# Mutations in a minibinder against a Roadblock/LAMTOR2 domain

The target was a Roadblock/LAMTOR2 domain-containing protein from Gemmatimonadota: MTDPTVAEAWVAAPLRRLKEDARLISGVLLYPTGRAVGQFGFSNAADVMSICALTSAINASSRELGRQLDGKPFYELHHAGADRQVFMARATSGGQEFLFVGVFDRESSLGVVEIYFAEFQKALEKLRPEKQVPVPGPSGDFEGELNRSLDALFGPIGKR

The starting binder had 76 residues in three helices: SEDEFLDELVELVIDFVRPILRADPNISYRGLGALVAGFIYYLYIENRDKGVFTPKFLKRLVKKVSRRVREIAAAQ

This is the structural model for those sequences.
């Protein structure tokens, strides 16, 4: 049994309970900007960053689809693959929005995951995250920021 | 060809960026850069057996993507 790896200590206990109770194989809690807050079931930080990027994009598209089809955003998605299933949902705490993505297989079910995700949501609301102040619009040097993030993933270009 | 593959990857990255900007028009370049980097890493993993992701290739990809992102931002 592996304890969650967290960037913010306050999520460790709720993530551990969710993992164990819902029998999730892996999971990531992230800010909507794609920054991971905590994860379990991954041994490679670069994989977590990639999953965060994909989750953010899927969430953005799903919200727009909900707006076009139902007049308001969709906040939860489920994908049933051949062997693995993916659950994605919004979580909130103290007005701060998060995204969660979790993976499970036949050892669990969507119904079980939804029950324990509701308990996880309640636990998060009792805690107070660090405030995250949004930065207004795109500013500065996108290429510089992209290179900084790529250096974290691949190592400095030309040094490896 | 390598040039054609590069152009295909650039289009994939731009298709990834558009819905993010639509959903969060106030996203910072730090935030967007992190998401794009994560997606590029995903593309690397999916194509690592091809051996095309050299440092030179990555520099070319970054340059093209950055130009396209600046164009999208300027049009808004």
């Amino acid at each position: 049994m592996t304890d969650p790896t967290v960037a913010e200590a306050w999520v460790a206990a709720p993530l551990r309970r969710l993992k164990e109770d819902a029998r999730l194989i892996s999971g990531v809690l992230l800010y909507p900007t794609g920054r991971a807050v905590g994860q379990f079931g991954f041994s490679n930080a670069a994989d977590v960053m990639s999953i965060c990027a994909l989750t953010s994009a899927i969430n953005a598209s799903s919200r727009e689809l909900g707006r076009q089809l139902d007049g308001k955003p969709f906040y939860e998605l489920h994908h049933a693959g051949a062997d693995r299933q993916v659950f994605m949902a919004r979580a909130t705490s103290g007005g701060q929005e998060f995204l969660f993505v979790g993976v499970f297989d036949r050892e669990s079910s969507l119904g079980v995951v939804e029950i324990y995700f509701a308990e996880f949501q309640k636990a998060l609301e009792k805690l107070r995250p660090e405030k995250q102040v949004p930065v207004p619009g795109p500013s500065g040097d996108f290429e510089g920021e992209l290179n900084r993030s790529l250096d974290a993933l691949f190592g400095p270009i030309g040094k490896r | 060809s390598e040039d054609e593959f590069l152009d295909e990857l650039v289009e994939l990255v731009i298709d990834f960026v558009r819905p993010i900007l639509r959903a969060d028009p106030n996203i910072s370049y730090r935030g967007l850069g992190a998401l794009v980097a994560g997606f590029i890493y995903y593309l690397y993993i999916e194509n690592r057996d091809k051996g095309v992701f050299t440092p030179k290739f990555l520099k070319r990809l970054v340059k093209k993507v950055s130009r396209r992102v600046r164009e999208i931002a300027a049009a808004q």

The site comprised a target loop around T33, a helical stretch around A53, and a second helical stretch containing F142, L146, L150 and F154. The binder's central helix reached all three, while its first helix lay against target A53, A57 and A60, and its third against F142 through F154. All structures and binding effects here were computed from models, and none was measured. Each variant was made from the best design so far, called the current lead.

## The rim and the central helix

The first variant combined N to F at position 26 with K to V at position 59, and its predicted affinity went down. Binder N26 had only grazed target V135, P136 and G137, and K59 had grazed I157. The variant could not be placed confidently on the target, so neither mutation could be singled out. The starting design remained the lead.

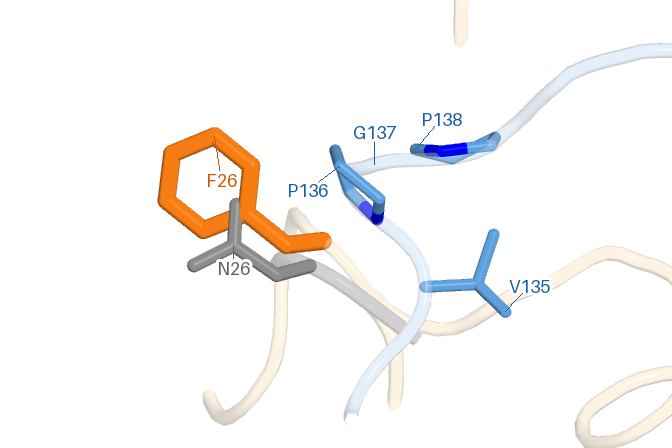
N to F at position 26, overlaid on the earlier pose near target V135 to P138, with the old side chain gray, the new one orange and target residues blue. Dashes in these pictures mark polar contacts in a single prediction; the text counts only contacts that most of the models share.

The mutation K to R at position 56 seemed inconsequential for predicted binding. Neither side chain made a lasting contact with the target from this spot in the third helix, and the exchange preserved the positive charge. It was not kept.

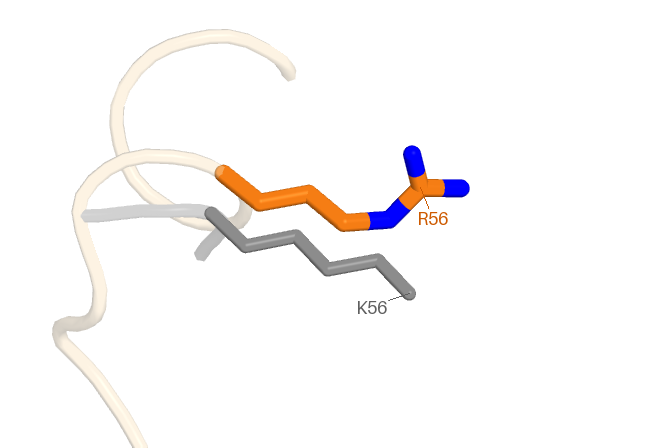
K to R at position 56, with no target residue close enough to draw.

Next came L to F at position 35 with S to Y at position 66, and modelled binding worsened. Binder L35 had rested against target T33, G34, A53 and S56, and S66 against F142 and E143. Aromatic rings may have crowded either site, but no reliable pose emerged to show this, and both mutations were dropped.

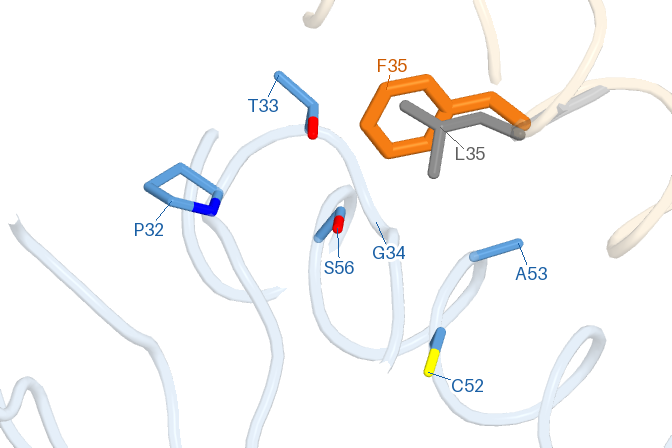
L to F at position 35, overlaid on the earlier pose near target T33, G34, A53 and S56.

Given A to N at position 34, the binder was expected to bind better. The alanine in the central helix had hardly reached target S149, whereas asparagine formed a hydrogen bond with it. An amide can both donate to and accept from a serine hydroxyl, which plausibly explained the gain. Binder P19 also came against target S61. This variant became the current lead.

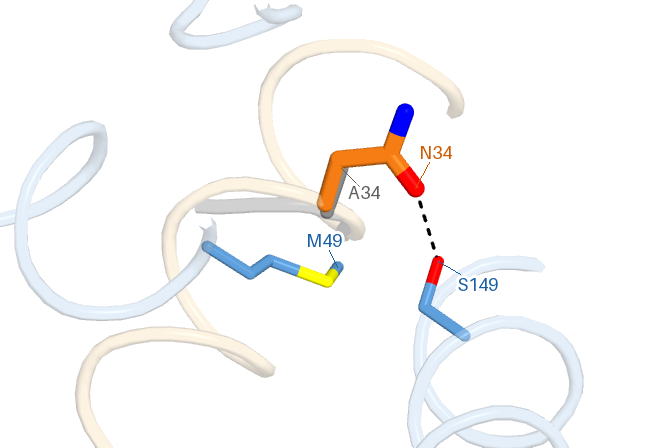
A to N at position 34, beside target M49 and S149.

What F to M at position 39 did was sharply reduce predicted binding. Binder F39 had packed against target L54, and with methionine the model found no dependable pose. Both residues are hydrophobic, so the broad, rigid shape of the ring probably mattered. The lead kept F39.

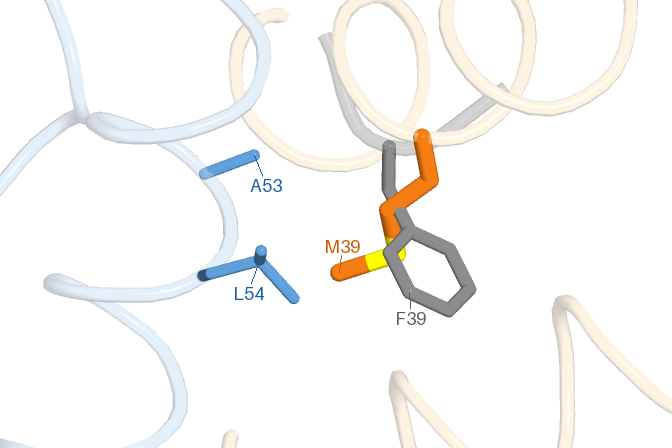
F to M at position 39, beside target A53 and L54.

## The first helix and the T33 loop

The mutations P to I at position 19 and G to D at position 31 together boosted predicted affinity. In the first helix, I19 lay against target A57, where proline had touched S61. In the central helix, D31 packed against target T33, which glycine had only brushed. Binder I20 gained contact with target S56 as L35 lost it, and R22 exchanged packing against target E64 for a salt bridge.

Replacing proline and glycine often steadies a helix, and both new side chains reached the target, so the credit could not be divided. Both entered the lead.

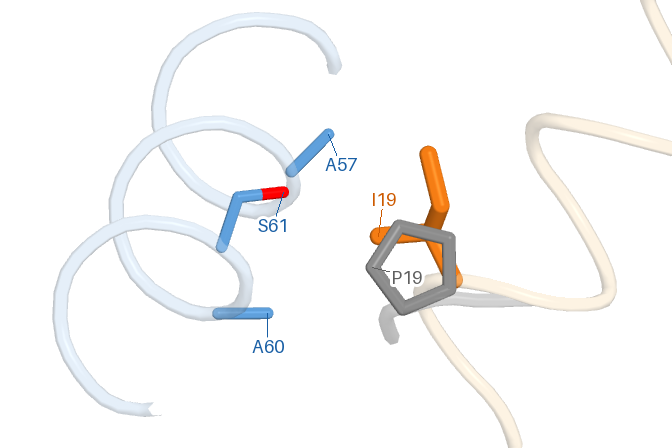
P to I at position 19, beside target A57, A60 and S61.

Predicted affinity for the variant with D to E at position 24 went up. The aspartate, in a binder loop, had scarcely touched target T33, but glutamate packed against P32. Binder I27 also settled against T33, and D31 gained a hydrogen bond to it. With the charge unchanged, the extra methylene apparently helped the two loops fit together. E24 was carried forward.

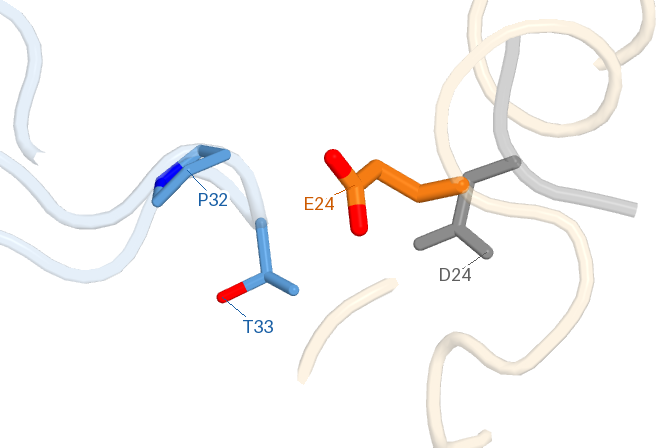
D to E at position 24, beside target P32 and T33.

## The third helix

Placed in the current lead, V to A at position 62 appeared to make little difference to predicted binding. Valine had packed against target E143 and L146, while alanine only skimmed L146, N147 and L150. New contacts from binder N34 to target M49 and from I40 to F154 may have compensated. The lead retained valine.

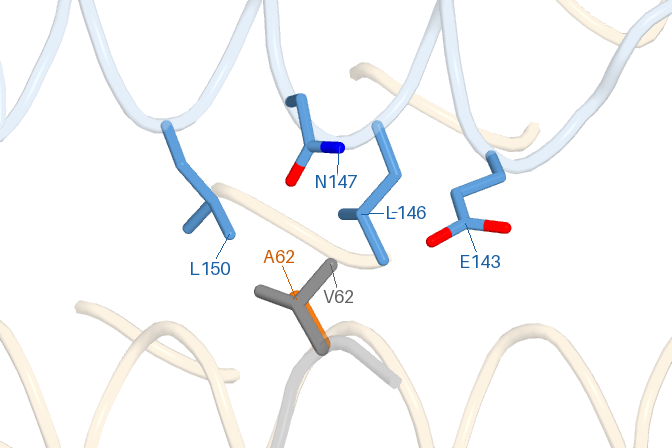
V to A at position 62, beside target E143, L146, N147 and L150.

With L to Y at position 58, modelled binding held. Tyrosine preserved the leucine's contact with target F154 and also reached I157. There was evidently room for a ring, but the added contact brought no clear advantage, and the mutation was not adopted.

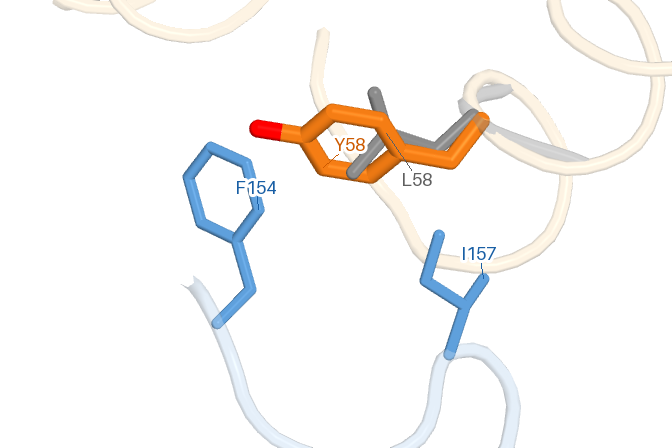
L to Y at position 58, beside target F154 and I157.

## Along the central helix and its neighbors

Given L to Q at position 35, the binder was predicted to bind much as before. Glutamine still lay against target T33 and G34, but traded the packing on A53 for hydrogen bonds to S56 and the backbone of T33. Those bonds may have just repaid the cost of taking a polar group out of water. Leucine stayed.

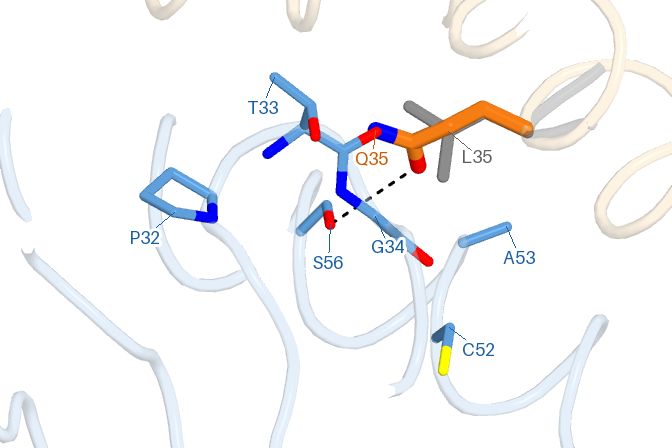
L to Q at position 35, beside target T33, G34, A53 and S56.

The effect of F to E at position 39 was to reduce predicted binding. Glutamate made only glancing contact with target A53 and L54, nonpolar residues that offer a carboxylate no partner. Methionine had also lost ground here, suggesting that loss of the ring was the shared problem, though the contacts did not explain why its drop was larger. F39 was retained.

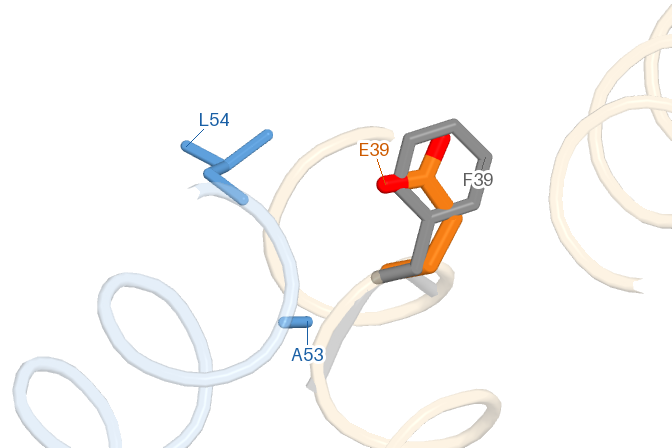
F to E at position 39, beside target A53 and L54.

The pair L to E at position 12 and I to K at position 45 raised predicted affinity. Position 12, in the first helix, had no persistent target contact before or after. Binder I45 had none either, but K45 reached from the central helix to form a salt bridge with target D47. That charge pair was the likelier explanation, although neither mutation was tested alone. Both joined the current lead.

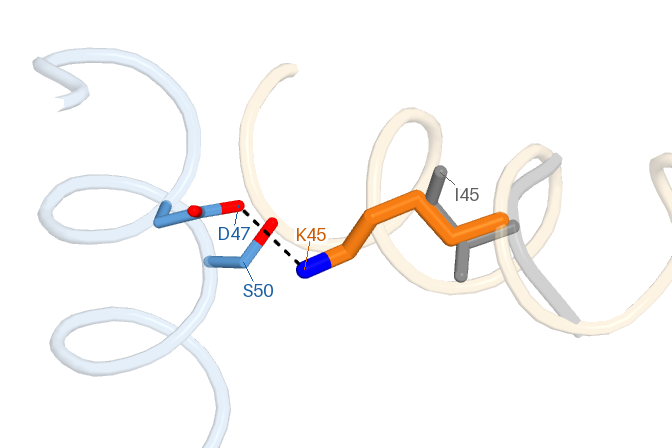
I to K at position 45, beside target D47 and S50.

For the variant with A to G at position 23 and L to F at position 35, predicted affinity fell steeply. Glycine gave up most of the alanine's contact with target A60. Phenylalanine kept the leucine's contacts and added S56, yet binder I27 lost its packing on target T33, D31 its hydrogen bond to T33, and Y42 its backbone hydrogen bond to S50. The ring may have wedged the surfaces apart, or glycine may have loosened the first helix. Neither was kept.

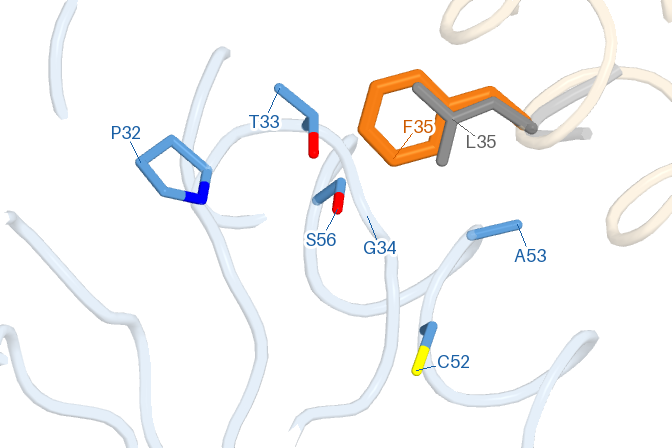
L to F at position 35, beside target P32, T33, G34, A53 and S56.

Together, R to L at position 30 and V to A at position 62 seemed neutral for predicted binding. Binder R30 had packed against target E145 while lying near the like charge of R148. Leucine kept the packing and removed that charge, without evident benefit. A62 again touched the target only lightly, and N34 again reached target M49. The lead was unchanged.

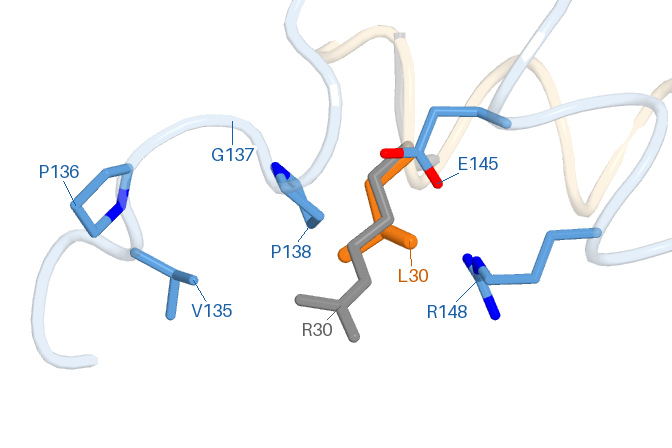
R to L at position 30, beside target E145, R148 and V135 to P138.

The next variant carried Y to F at position 42 and L to V at position 58, and computed binding held steady. Like tyrosine, F42 packed against target L54 and kept the backbone hydrogen bond to S50, so the hydroxyl looked dispensable. The shorter V58 lost target F154 and merely grazed L150. Position 58 had now tolerated both larger and smaller residues, but this pair was not adopted.

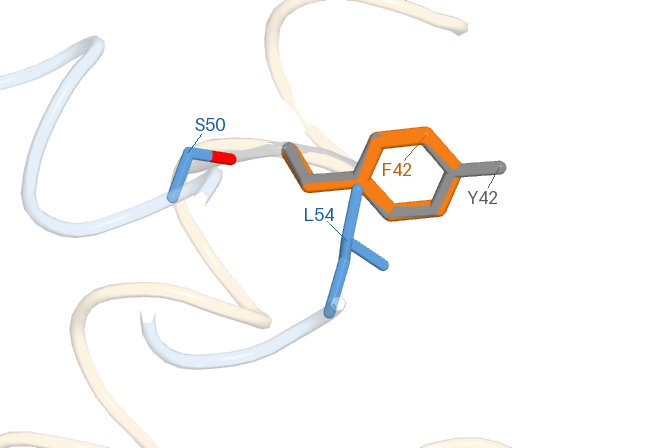
Y to F at position 42, beside target S50 and L54.

Given L to M at position 35 and G to R at position 38, the binder was expected to bind far worse. M35 kept only target T33 among the leucine's partners. R38 lay against target M49, and the backbone hydrogen bond that G38 had made to S50 disappeared. Binder F16, I19 and I20 also lost contact with target A53, A57 and S56, respectively. A long side chain replacing glycine could have prevented the helices from approaching closely, though methionine may have contributed. Both were discarded.

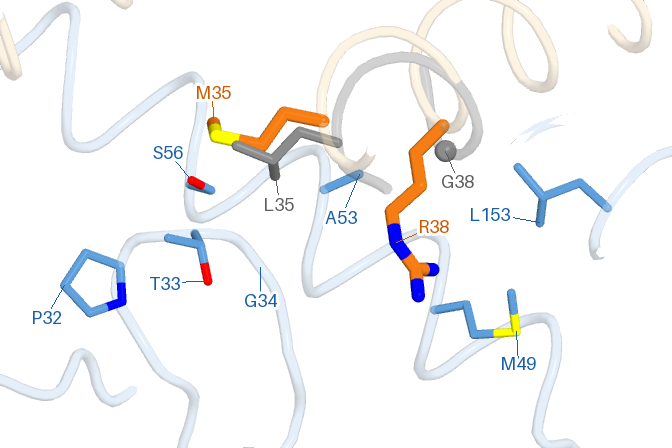
L to M at position 35 and G to R at position 38, near target T33, G34, M49, A53 and S56.

What R to T at position 30 and F to L at position 53 did was leave predicted binding about as it was. T30 formed a hydrogen bond with target E145, while binder loop position 53 had no stable target contact with either residue. Binder Y41 lost its packing on target L153. Once again, removing the charge near target R148 gave no net gain, and the lead stood.

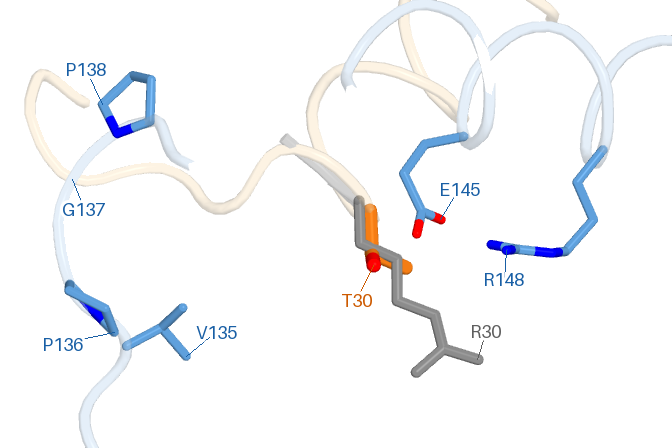
R to T at position 30, beside target E145, R148 and V135 to P138.

The mutation L to R at position 35 severely compromised predicted affinity. Arginine formed hydrogen bonds to the backbone of target P32 and T33 and packed against T33, G34 and S56, but lost A53. Although binder I20 gained target A57, E24 and I27 lost their packing on P32 and T33, and D31 lost its hydrogen bond to T33. Since uncharged glutamine had been tolerated, arginine's length or charge probably disrupted these neighbors. L35 remained.

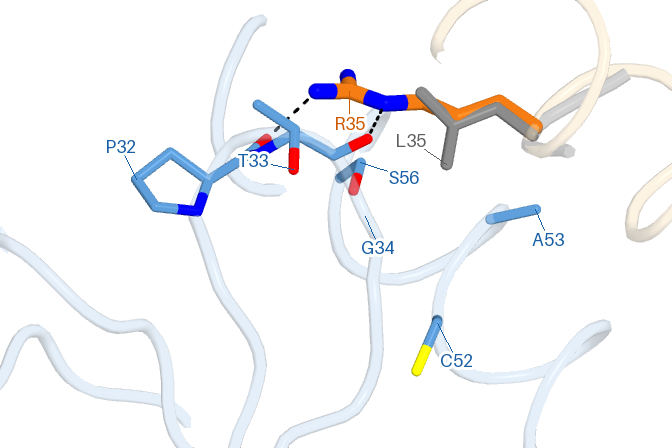
L to R at position 35, beside target P32, T33, G34, A53 and S56.

Predicted affinity for the variant with I to V at position 19 stayed about the same. Valine still packed against target A57, suggesting that the shorter branched side chain sufficed. Binder P55 also gained contact with target R160. The lead kept isoleucine.

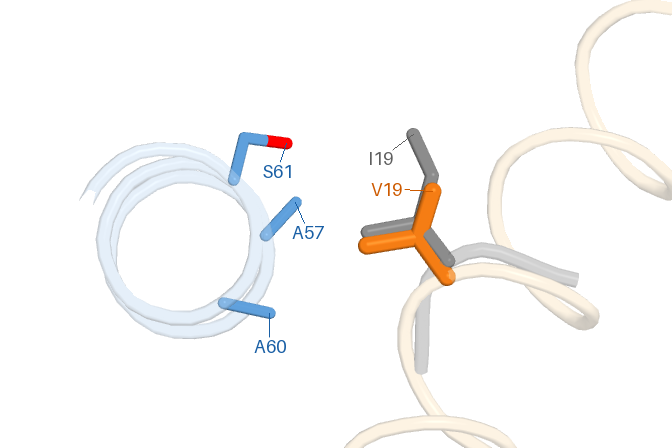
I to V at position 19, beside target A57, A60 and S61.

## What the target asks of a binder

The best design overall carried E12, I19, E24, D31, N34 and K45. Its interface was modelled with confidence, and it was predicted to bind far better than the starting design.

Its sequence was: SEDEFLDELVEEVIDFVRIILRAEPNISYRDLGNLVAGFIYYLYKENRDKGVFTPKFLKRLVKKVSRRVREIAAAQ

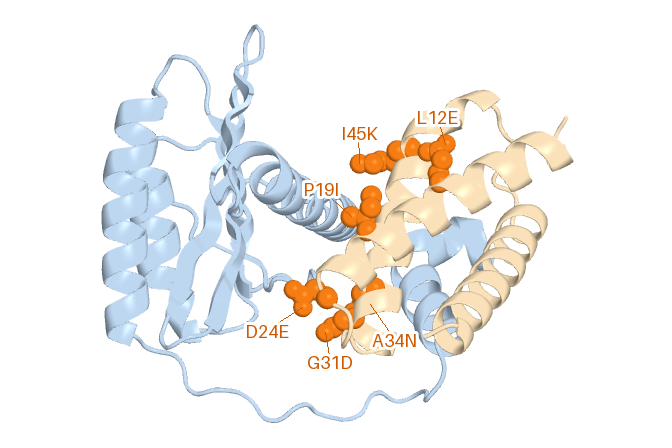
The final complex, with the target pale blue, the binder pale orange and side chains that differ from the start as orange spheres.

The predictions favored a close-fitting central helix, with binder F39 against target L54, leucine or glutamine at position 35, and probably glycine at position 38. Binder Y29, L32, V36, A37, I40, Y41 and Y44 covered the largely hydrophobic stretch from target F142 to F154, although their requirements went untested. In the first helix, isoleucine or valine at position 19 suited target A57.

Around this core, the predictions favored side chains able to reach a nearby partner: binder N34 for target S149 and E24 for P32, with D31 for T33 and K45 for D47 supported only as members of paired mutations. Binder positions 30, 56, 58 and 62 accepted the replacements tried, and position 42 took either tyrosine or phenylalanine.

The predictions argued against methionine or glutamate at position 39 and arginine at position 35. Less certainly, because they came with other mutations, phenylalanine or methionine at 35, arginine at 38 and glycine at 23 were also disfavored. New contacts did not ensure better predicted binding, especially when they came at the expense of existing ones around target T33 and S50.